Changing a nanobody against a Paracoccaceae N-acetyltransferase

The target, an N-acetyltransferase from Paracoccaceae (possibly one domain of it): MGQASGIWLQTARLRLRPLSLGDEAGVLAGLNDPEIASWLATTPYPYPAAHFRDYVATAPEGETFAIHDAEGFVGLIGGGAELGFWIARKAQGRGYAVEAAVGLLHAVFEFYPGPVTSGYFVGNAPSARVLHKLGFAELGQSQKFCRPLGQDMAHVDMILPRAAFLGLHPRAPLPG

The starting binder, a 112-residue nanobody: EVQLVESGGGLVQAGGSLRLSCVASGITLSNSIMAWYRQPPGNERDWVATILHSNTASADSVKGRFTVSRDNAKNTLYLQMNSLEPEDTATYYCWDARRKIWGQGTLVTVSS

Here is the predicted structure of the unmutated complex.
């Protein structure tokens, strides 16, 4: 019997699963792609396998999820009070970030009373579009250290109240 | 180990002002997304204000009256509360968004 362990949430095309060591190849490929890594704030570049394994061993449960489509790993999403995500280059441009984030945010807003925060480094138009489609509002710019580039970069801070999100992405009725 | 300790609560007359402090240890506040929440007696915990790097946002119910700020030298988050109303009576909590760590809370009572 196949186990359902590791599947946290399903959407039309995606499964969000707690990050595990089985995701190593996909995570290393994505986080060592400079077109992905240069837009992230906190990950080292180059991204070593040992860093990934340590992260999985020490990260709080339920913080970071692997995104899978029917063919396998396509990205990461972290949720709660602060939303972050990236999609593997081969899977970009297919609406996956919005789909995964909508699913995650519905779950988050079941129990979290405050707004979710996020943001993007200036110049990251794809992330800006995703965040606006989710209903995030821009608060303004700040300076934020970009670890892969080793320097402070201009960053747009964003906020998403529960009501704004639900207005754009109402809950689907439960089956049955 | 990250710890957040709130202080500055107390009894204040309606229309008055109060400044709450949240001292952090084990964390550098300039790198953190921090928030204030409040829990009125017998109610759920409500969002008050958030600071993200150099930007802030506040709940509509306190907008224009409450200001969140941060002093990096003292590693302290502040909530300046002006024009207090009895409805502002609550226990106020400081919160670290990334680590999901709450302080112990400080009680504010606003009397008419």
């Amino acid at each position: 019997m196949g186990q359902a362990s590791g599947i946290w949430l399903q959407t039309a095309r995606l499964r969000l699963r707690p990050l595990s060591l089985g995701d190593e190849a996909g995570v290393l490929a994505g986080l060592n792609d400079p077109e992905i890594a240069s837009w992230l704030a906190t990950t080292p570049y180059p991204y070593p396998a040992a860093h990934f394994r340590d992260y999985v061993a020490t990260a709080p449960e339920g913080e970071t999820f692997a995104i899978h489509d029917a063919e396998g790993f396509v990205g990461l999403i972290g949720g709660g009070a602060e939303l972050g995500f990236w999609i593997a280059r081969k899977a970009q441009g297919r609406g996956y970030a919005v789909e995964a984030a909508v699913g995650l945010l519905h779950a988050v807003f079941e129990f979290y009373p405050g707004p979710v925060t996020s943001g993007y480094f200036v110049g990251n138009a794809p992330s800006a579009r995703v965040l606006h489609k989710l209903g995030f509002a821009e608060l303004g710019q700040s300076q934020k250290f970009c670890r892969p580039l080793g320097q402070d970069m201009a960053h747009v801070d964003m906020i998403l109240p529960r009501a704004a999100f639900l207005g754009l992405h109402p809950r689907a009725p439960l089956p049955g | 180990e990250v710890q957040l300790v709130e202080s500055g609560g107390g009894l204040v007359q309606a229309g008055g002002s109060l400044r709450l402090s949240c001292v952090a240890s084990g964390i550098t506040l300039s790198n953190s997304i921090m928030a204030w929440y409040r829990q009125p007696p017998g109610n759920e915990r409500d969002w008050v204000a958030t600071i993200l790097h150099s930007n802030t946002a506040s709940a509509d119910s306190v907008k224009g009256r409450f200001t969140v700020s941060r002093d990096n030298a003292k590693n302290t988050l502040y909530l300046q509360m002006n024009s207090l109303e009895p409805e502002d009576t609550a226990t106020y909590y400081c919160w670290d968004a990334r680590r999901k760590i709450w302080g112990q809370g400080t009680l504010v009572t606003v009397s008419s």

The site combines the target's strand residues around T117, L139 to S142 and D157 to I159 with loops carrying E63, E82 and Y112 to P115. At the start, the binder's CDR2 lies against the strands, its framework residues Y37 and W47 meet the Y112 to P115 loop, and I33 in CDR1 rests on E82 and T117. From CDR3, W95 contacts Y112 and K100 pairs with E63.

All structures and binding effects here are computed, and none is a laboratory measurement. Residues are numbered sequentially along each chain, without an antibody numbering scheme. Every change is made in the binder, and each mutant is compared with the parent sequence, meaning the best design so far.

1. Would the A97→R mutant be predicted to bind less well than the parent sequence? Yes, far less well. A97, in CDR3, only grazes the target's A81, and with arginine the complex cannot be modelled reliably. A long, charged side chain may be hard to accommodate here.

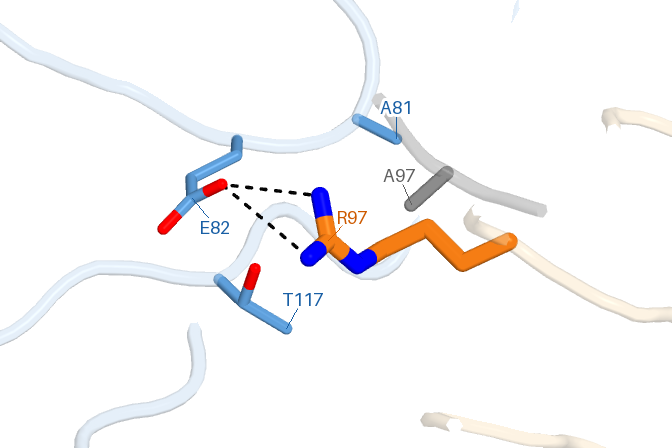
A97→R near the target's A81, E82 and T117, with the old side chain gray, the new one orange and target residues blue. The close-ups each come from a single predicted structure, whose polar contacts are dashed; a bond that most other predictions lack is treated as absent in the text.

2. How would you characterise the impact of T56→L on the bound state? It is predicted to be destabilised. T56, in CDR2, makes only glancing contact with the target's L139, and the leucine mutant's placement is uncertain. So faint a contact does not explain the loss.

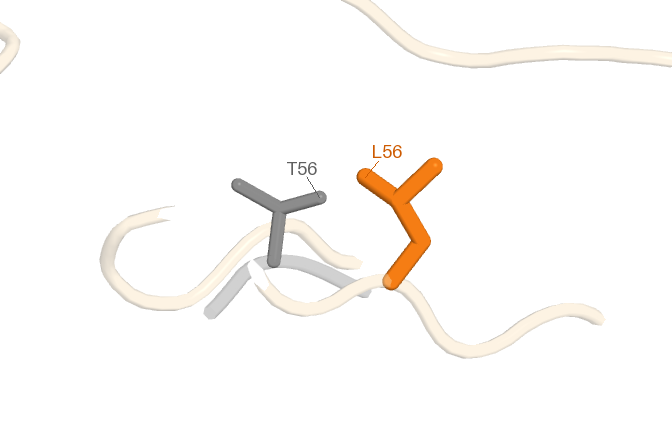
T56→L, with no target residue near enough to be drawn.

3. Say we put H53→R into CDR2. Gain, loss, or no real change in binding? A large predicted gain. Histidine hydrogen-bonds to the target's S142 and D157. Arginine keeps the S142 bond, forms a salt bridge with D157, hydrogen-bonds to H155 and lies against K144, while the binder's A57 gains contact with I159. Its reach and its pairing with D157 probably outweigh the nearby positive charge of K144. This mutant becomes the parent sequence.

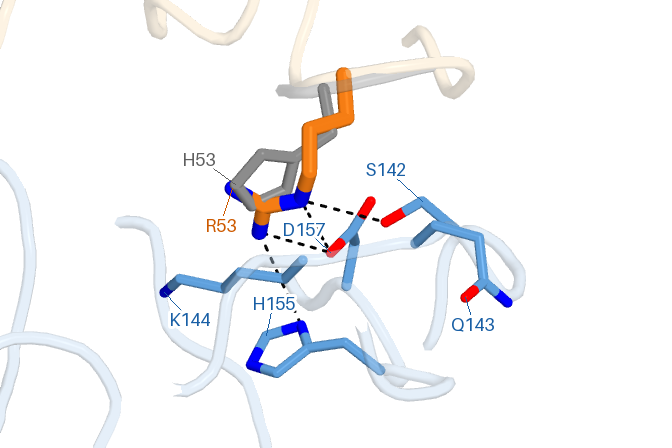
H53→R with the target's S142, K144, H155 and D157.

4. Is binding diminished in the mutant with both T50→L and K100→N? No, predicted binding is about the same. In CDR2, leucine brushes the target's P115 and I159 as threonine does, and also T117. In CDR3, asparagine gives up the salt bridge to E63, and the binder's A57 loses I159. That bridge seems dispensable, though the changes could offset each other. Neither is kept.

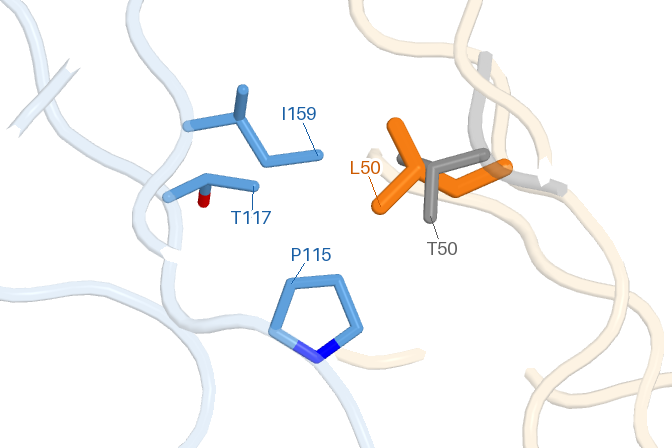
T50→L with the target's P115, T117 and I159.

5. Would N55→S be expected to weaken binding? Yes, greatly. N55, in CDR2, sits against the target's L139 and G140 and hydrogen-bonds to the G140 backbone and to D157. The serine mutant has no dependable bound arrangement. Serine is polar too, but probably too short to span these partners.

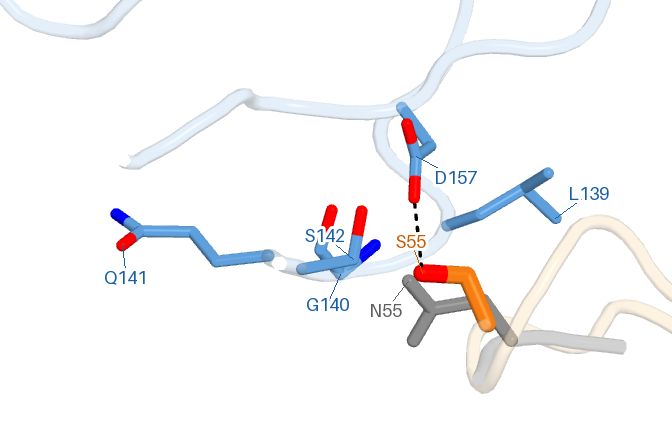
N55→S with the target's L139, G140 and D157.

6. What does N55→H do to the bound state? It is strongly destabilised in the prediction. No trustworthy complex emerges to show what replaces asparagine's bonds to the target's G140 and D157. Histidine can form hydrogen bonds, but its larger ring may present them at the wrong angles.

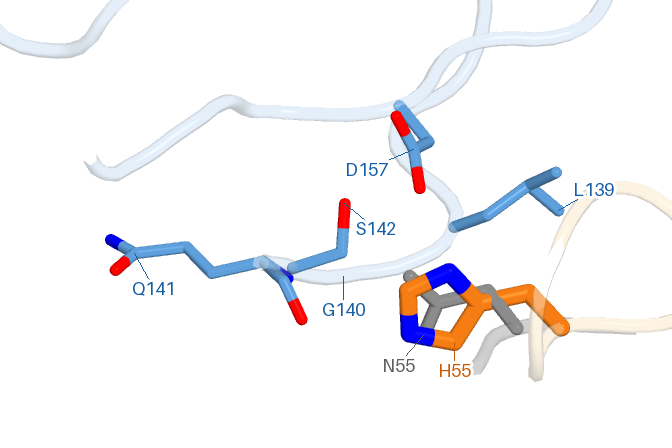
N55→H beside the target's L139 to S142 and D157.

7. Suppose we make L52→S. Gain, loss, or no real change? A large predicted loss. L52, in CDR2, nestles against the target's T117 and D157, whereas the serine mutant cannot be placed with confidence. A small polar side chain probably leaves that space unfilled.

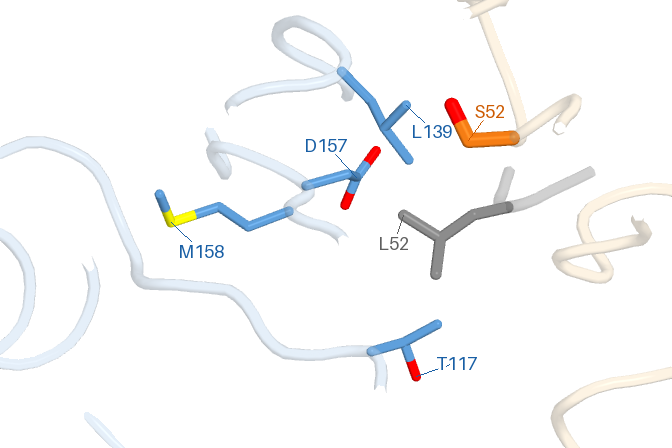
L52→S with the target's T117, L139 and D157.

8. Is binding diminished by R98→K? No, it is predicted to stay about level. R98, in CDR3, has no lasting contact with the target, and lysine merely skims E63. Exchanging positive side chains at the margin seems to matter little, and the parent sequence stays.

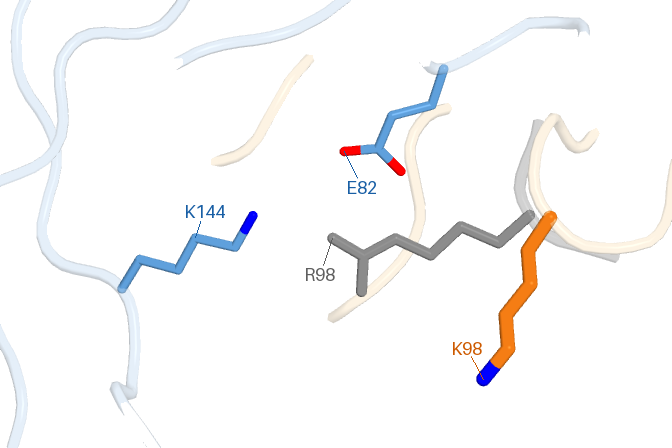
R98→K with the target's E82 and K144.

9. Would a mutant carrying N55→L and A97→V bind less well? Yes, far less well by prediction, and its position on the target is unresolved. Leucine's side chain cannot make asparagine's hydrogen bonds to the target's G140 and D157, while valine adds bulk near A81. This mutant alone cannot divide the loss between them.

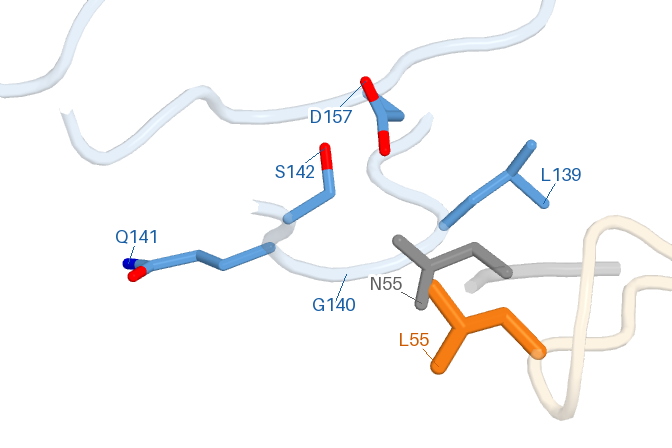
N55→L with the target's L139, G140 and D157.

10. How does R53→V affect the bound state? It is predicted to be greatly destabilised, and no reliable complex is found. Valine has neither the charge to pair with the target's D157 nor the polar groups to bond with S142 and H155, which probably accounts for the loss.

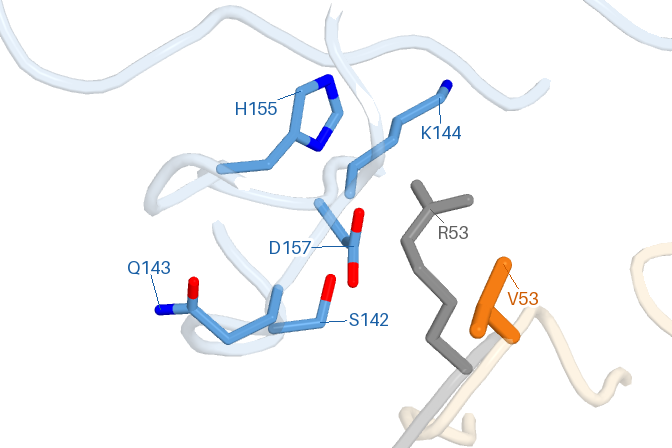
R53→V with the target's S142, K144, H155 and D157.

11. Say we put I33→F into CDR1. Gain, loss, or no real change? A large computed loss. Phenylalanine keeps isoleucine's contacts with the target's E82 and T117 and adds A81, so lost contacts are not the explanation. The rigid ring may crowd a space better suited to isoleucine.

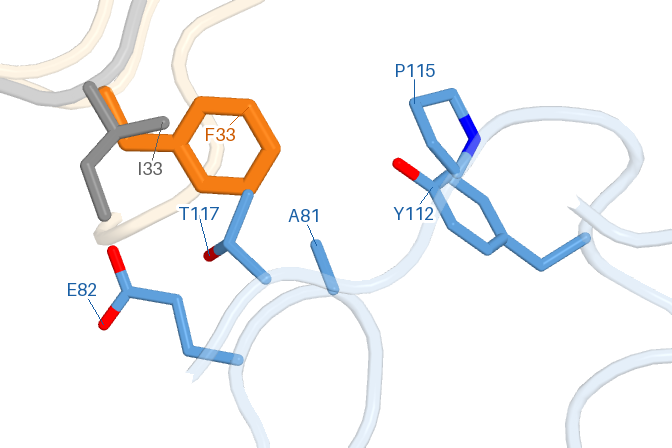
I33→F with the target's A81, E82 and T117.

12. Is binding diminished in the N55→R mutant? Yes, the predicted drop is large, and the bound arrangement is uncertain. Arginine could in principle pair with the target's D157, but it is probably too long for the place asparagine occupies beside G140, and the binder's R53 already engages that aspartate.

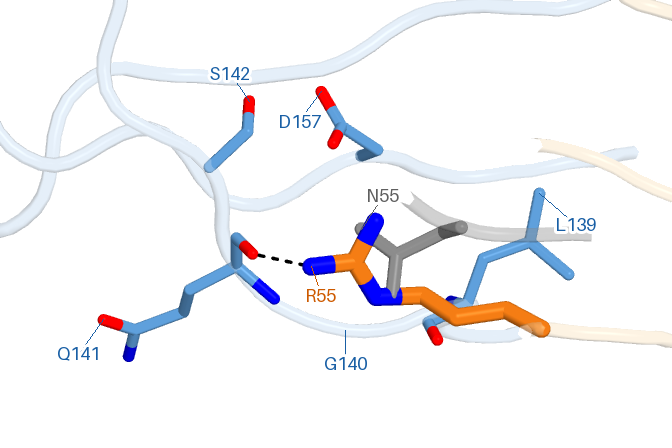
N55→R beside the target's L139 to S142 and D157.

13. Would L52→I bind less well than the parent sequence? No, it is predicted to bind better. Both side chains rest on the target's T117 and D157, so the contacts do not reveal why. Isoleucine keeps the hydrophobic bulk, and branching nearer the backbone may improve the fit or steady CDR2. This mutant becomes the parent sequence.

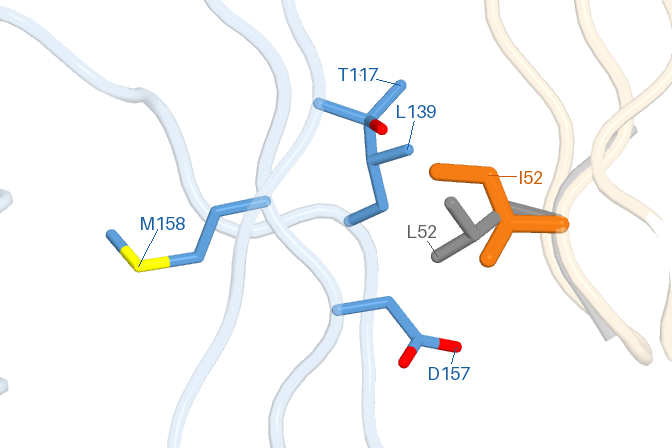
L52→I with the target's T117, L139 and D157.

14. With I52 in place, how would you characterise the impact of N55→H? The modelled bound state is strongly destabilised. Histidine retains the target's L139, G140 and D157, extends to Q141 and S142, and bonds to the backbone of Q141 instead of G140. The binder's I52 gains L139, but R53 loses K144 and A57 loses L139. The ring appears to make its contacts at a cost to the surrounding loop.

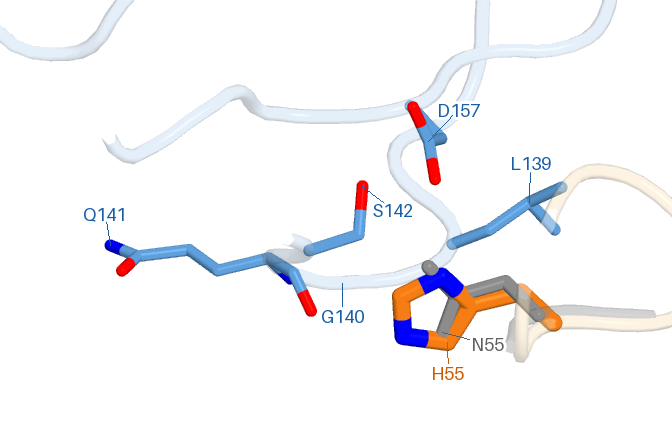
N55→H with the target's L139, G140, Q141, S142 and D157.

15. Suppose N55→L is made on its own. Gain, loss, or no real change? A large predicted loss. Leucine lies against the target's L139, G140 and D157 without asparagine's hydrogen bonds, while the binder's R53 loses K144 and A57 loses I159. Similar size is apparently not enough when the neighbouring polar groups need a partner.

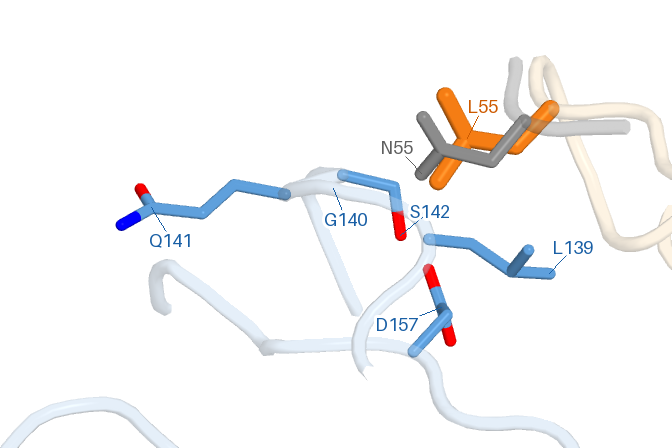
N55→L beside the target's L139 to S142 and D157.

16. Is binding diminished in the mutant with S54→V and A97→Q? No, it is predicted to be enhanced. In CDR2, serine only brushes the target's Q141 and S142, whereas valine settles against S142. In CDR3, glutamine makes fuller contact with A81 than alanine does and hydrogen-bonds to T117. Closer packing and the neutral amide may each help, but their effects cannot be separated. Both are kept.

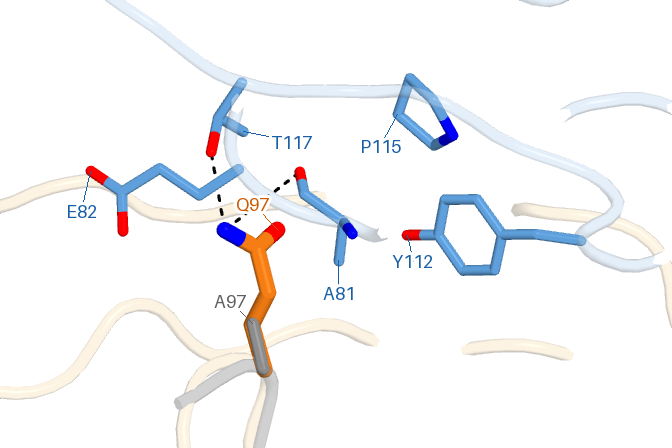
A97→Q with the target's A81, E82 and T117.

The best design overall carries L52→I, H53→R, S54→V and A97→Q. It is predicted to bind far better than the starting nanobody, and its interface is modelled with confidence.

Its sequence: EVQLVESGGGLVQAGGSLRLSCVASGITLSNSIMAWYRQPPGNERDWVATIIRVNTASADSVKGRFTVSRDNAKNTLYLQMNSLEPEDTATYYCWDQRRKIWGQGTLVTVSS

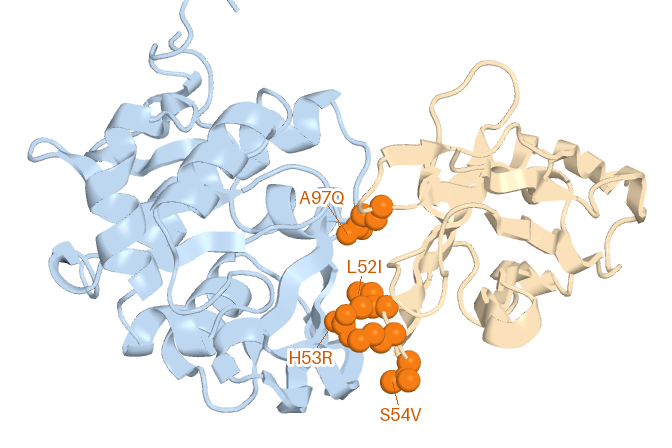
The final complex, with the target pale blue, the binder pale orange and the side chains that differ from the start as orange spheres.

The predictions favor a CDR2 fitted closely to the target's strands around D157. Binder position 52 wants a hydrophobic side chain against T117 and D157, with isoleucine ahead of leucine. Position 53 wants arginine, which pairs with D157 and bonds to S142. Position 55 wants asparagine, whose compact amide links D157 to the backbone at G140 and Q141. Valine at 54 and glutamine at 97 are favored as a pair. Around this core, I33 rests on T117, A57 on L139 and I159, and the untested Y37 and W47 hold the Y112 to P115 loop. Positions 50, 98 and 100 look more tolerant, on limited evidence.

The predictions argue against serine, histidine, leucine or arginine at 55, serine at 52, valine at 53, phenylalanine at 33, leucine at 56 and arginine at 97. As the rings at 33 and 55 suggest, touching more of this target helps little unless the side chain's shape and chemistry also fit.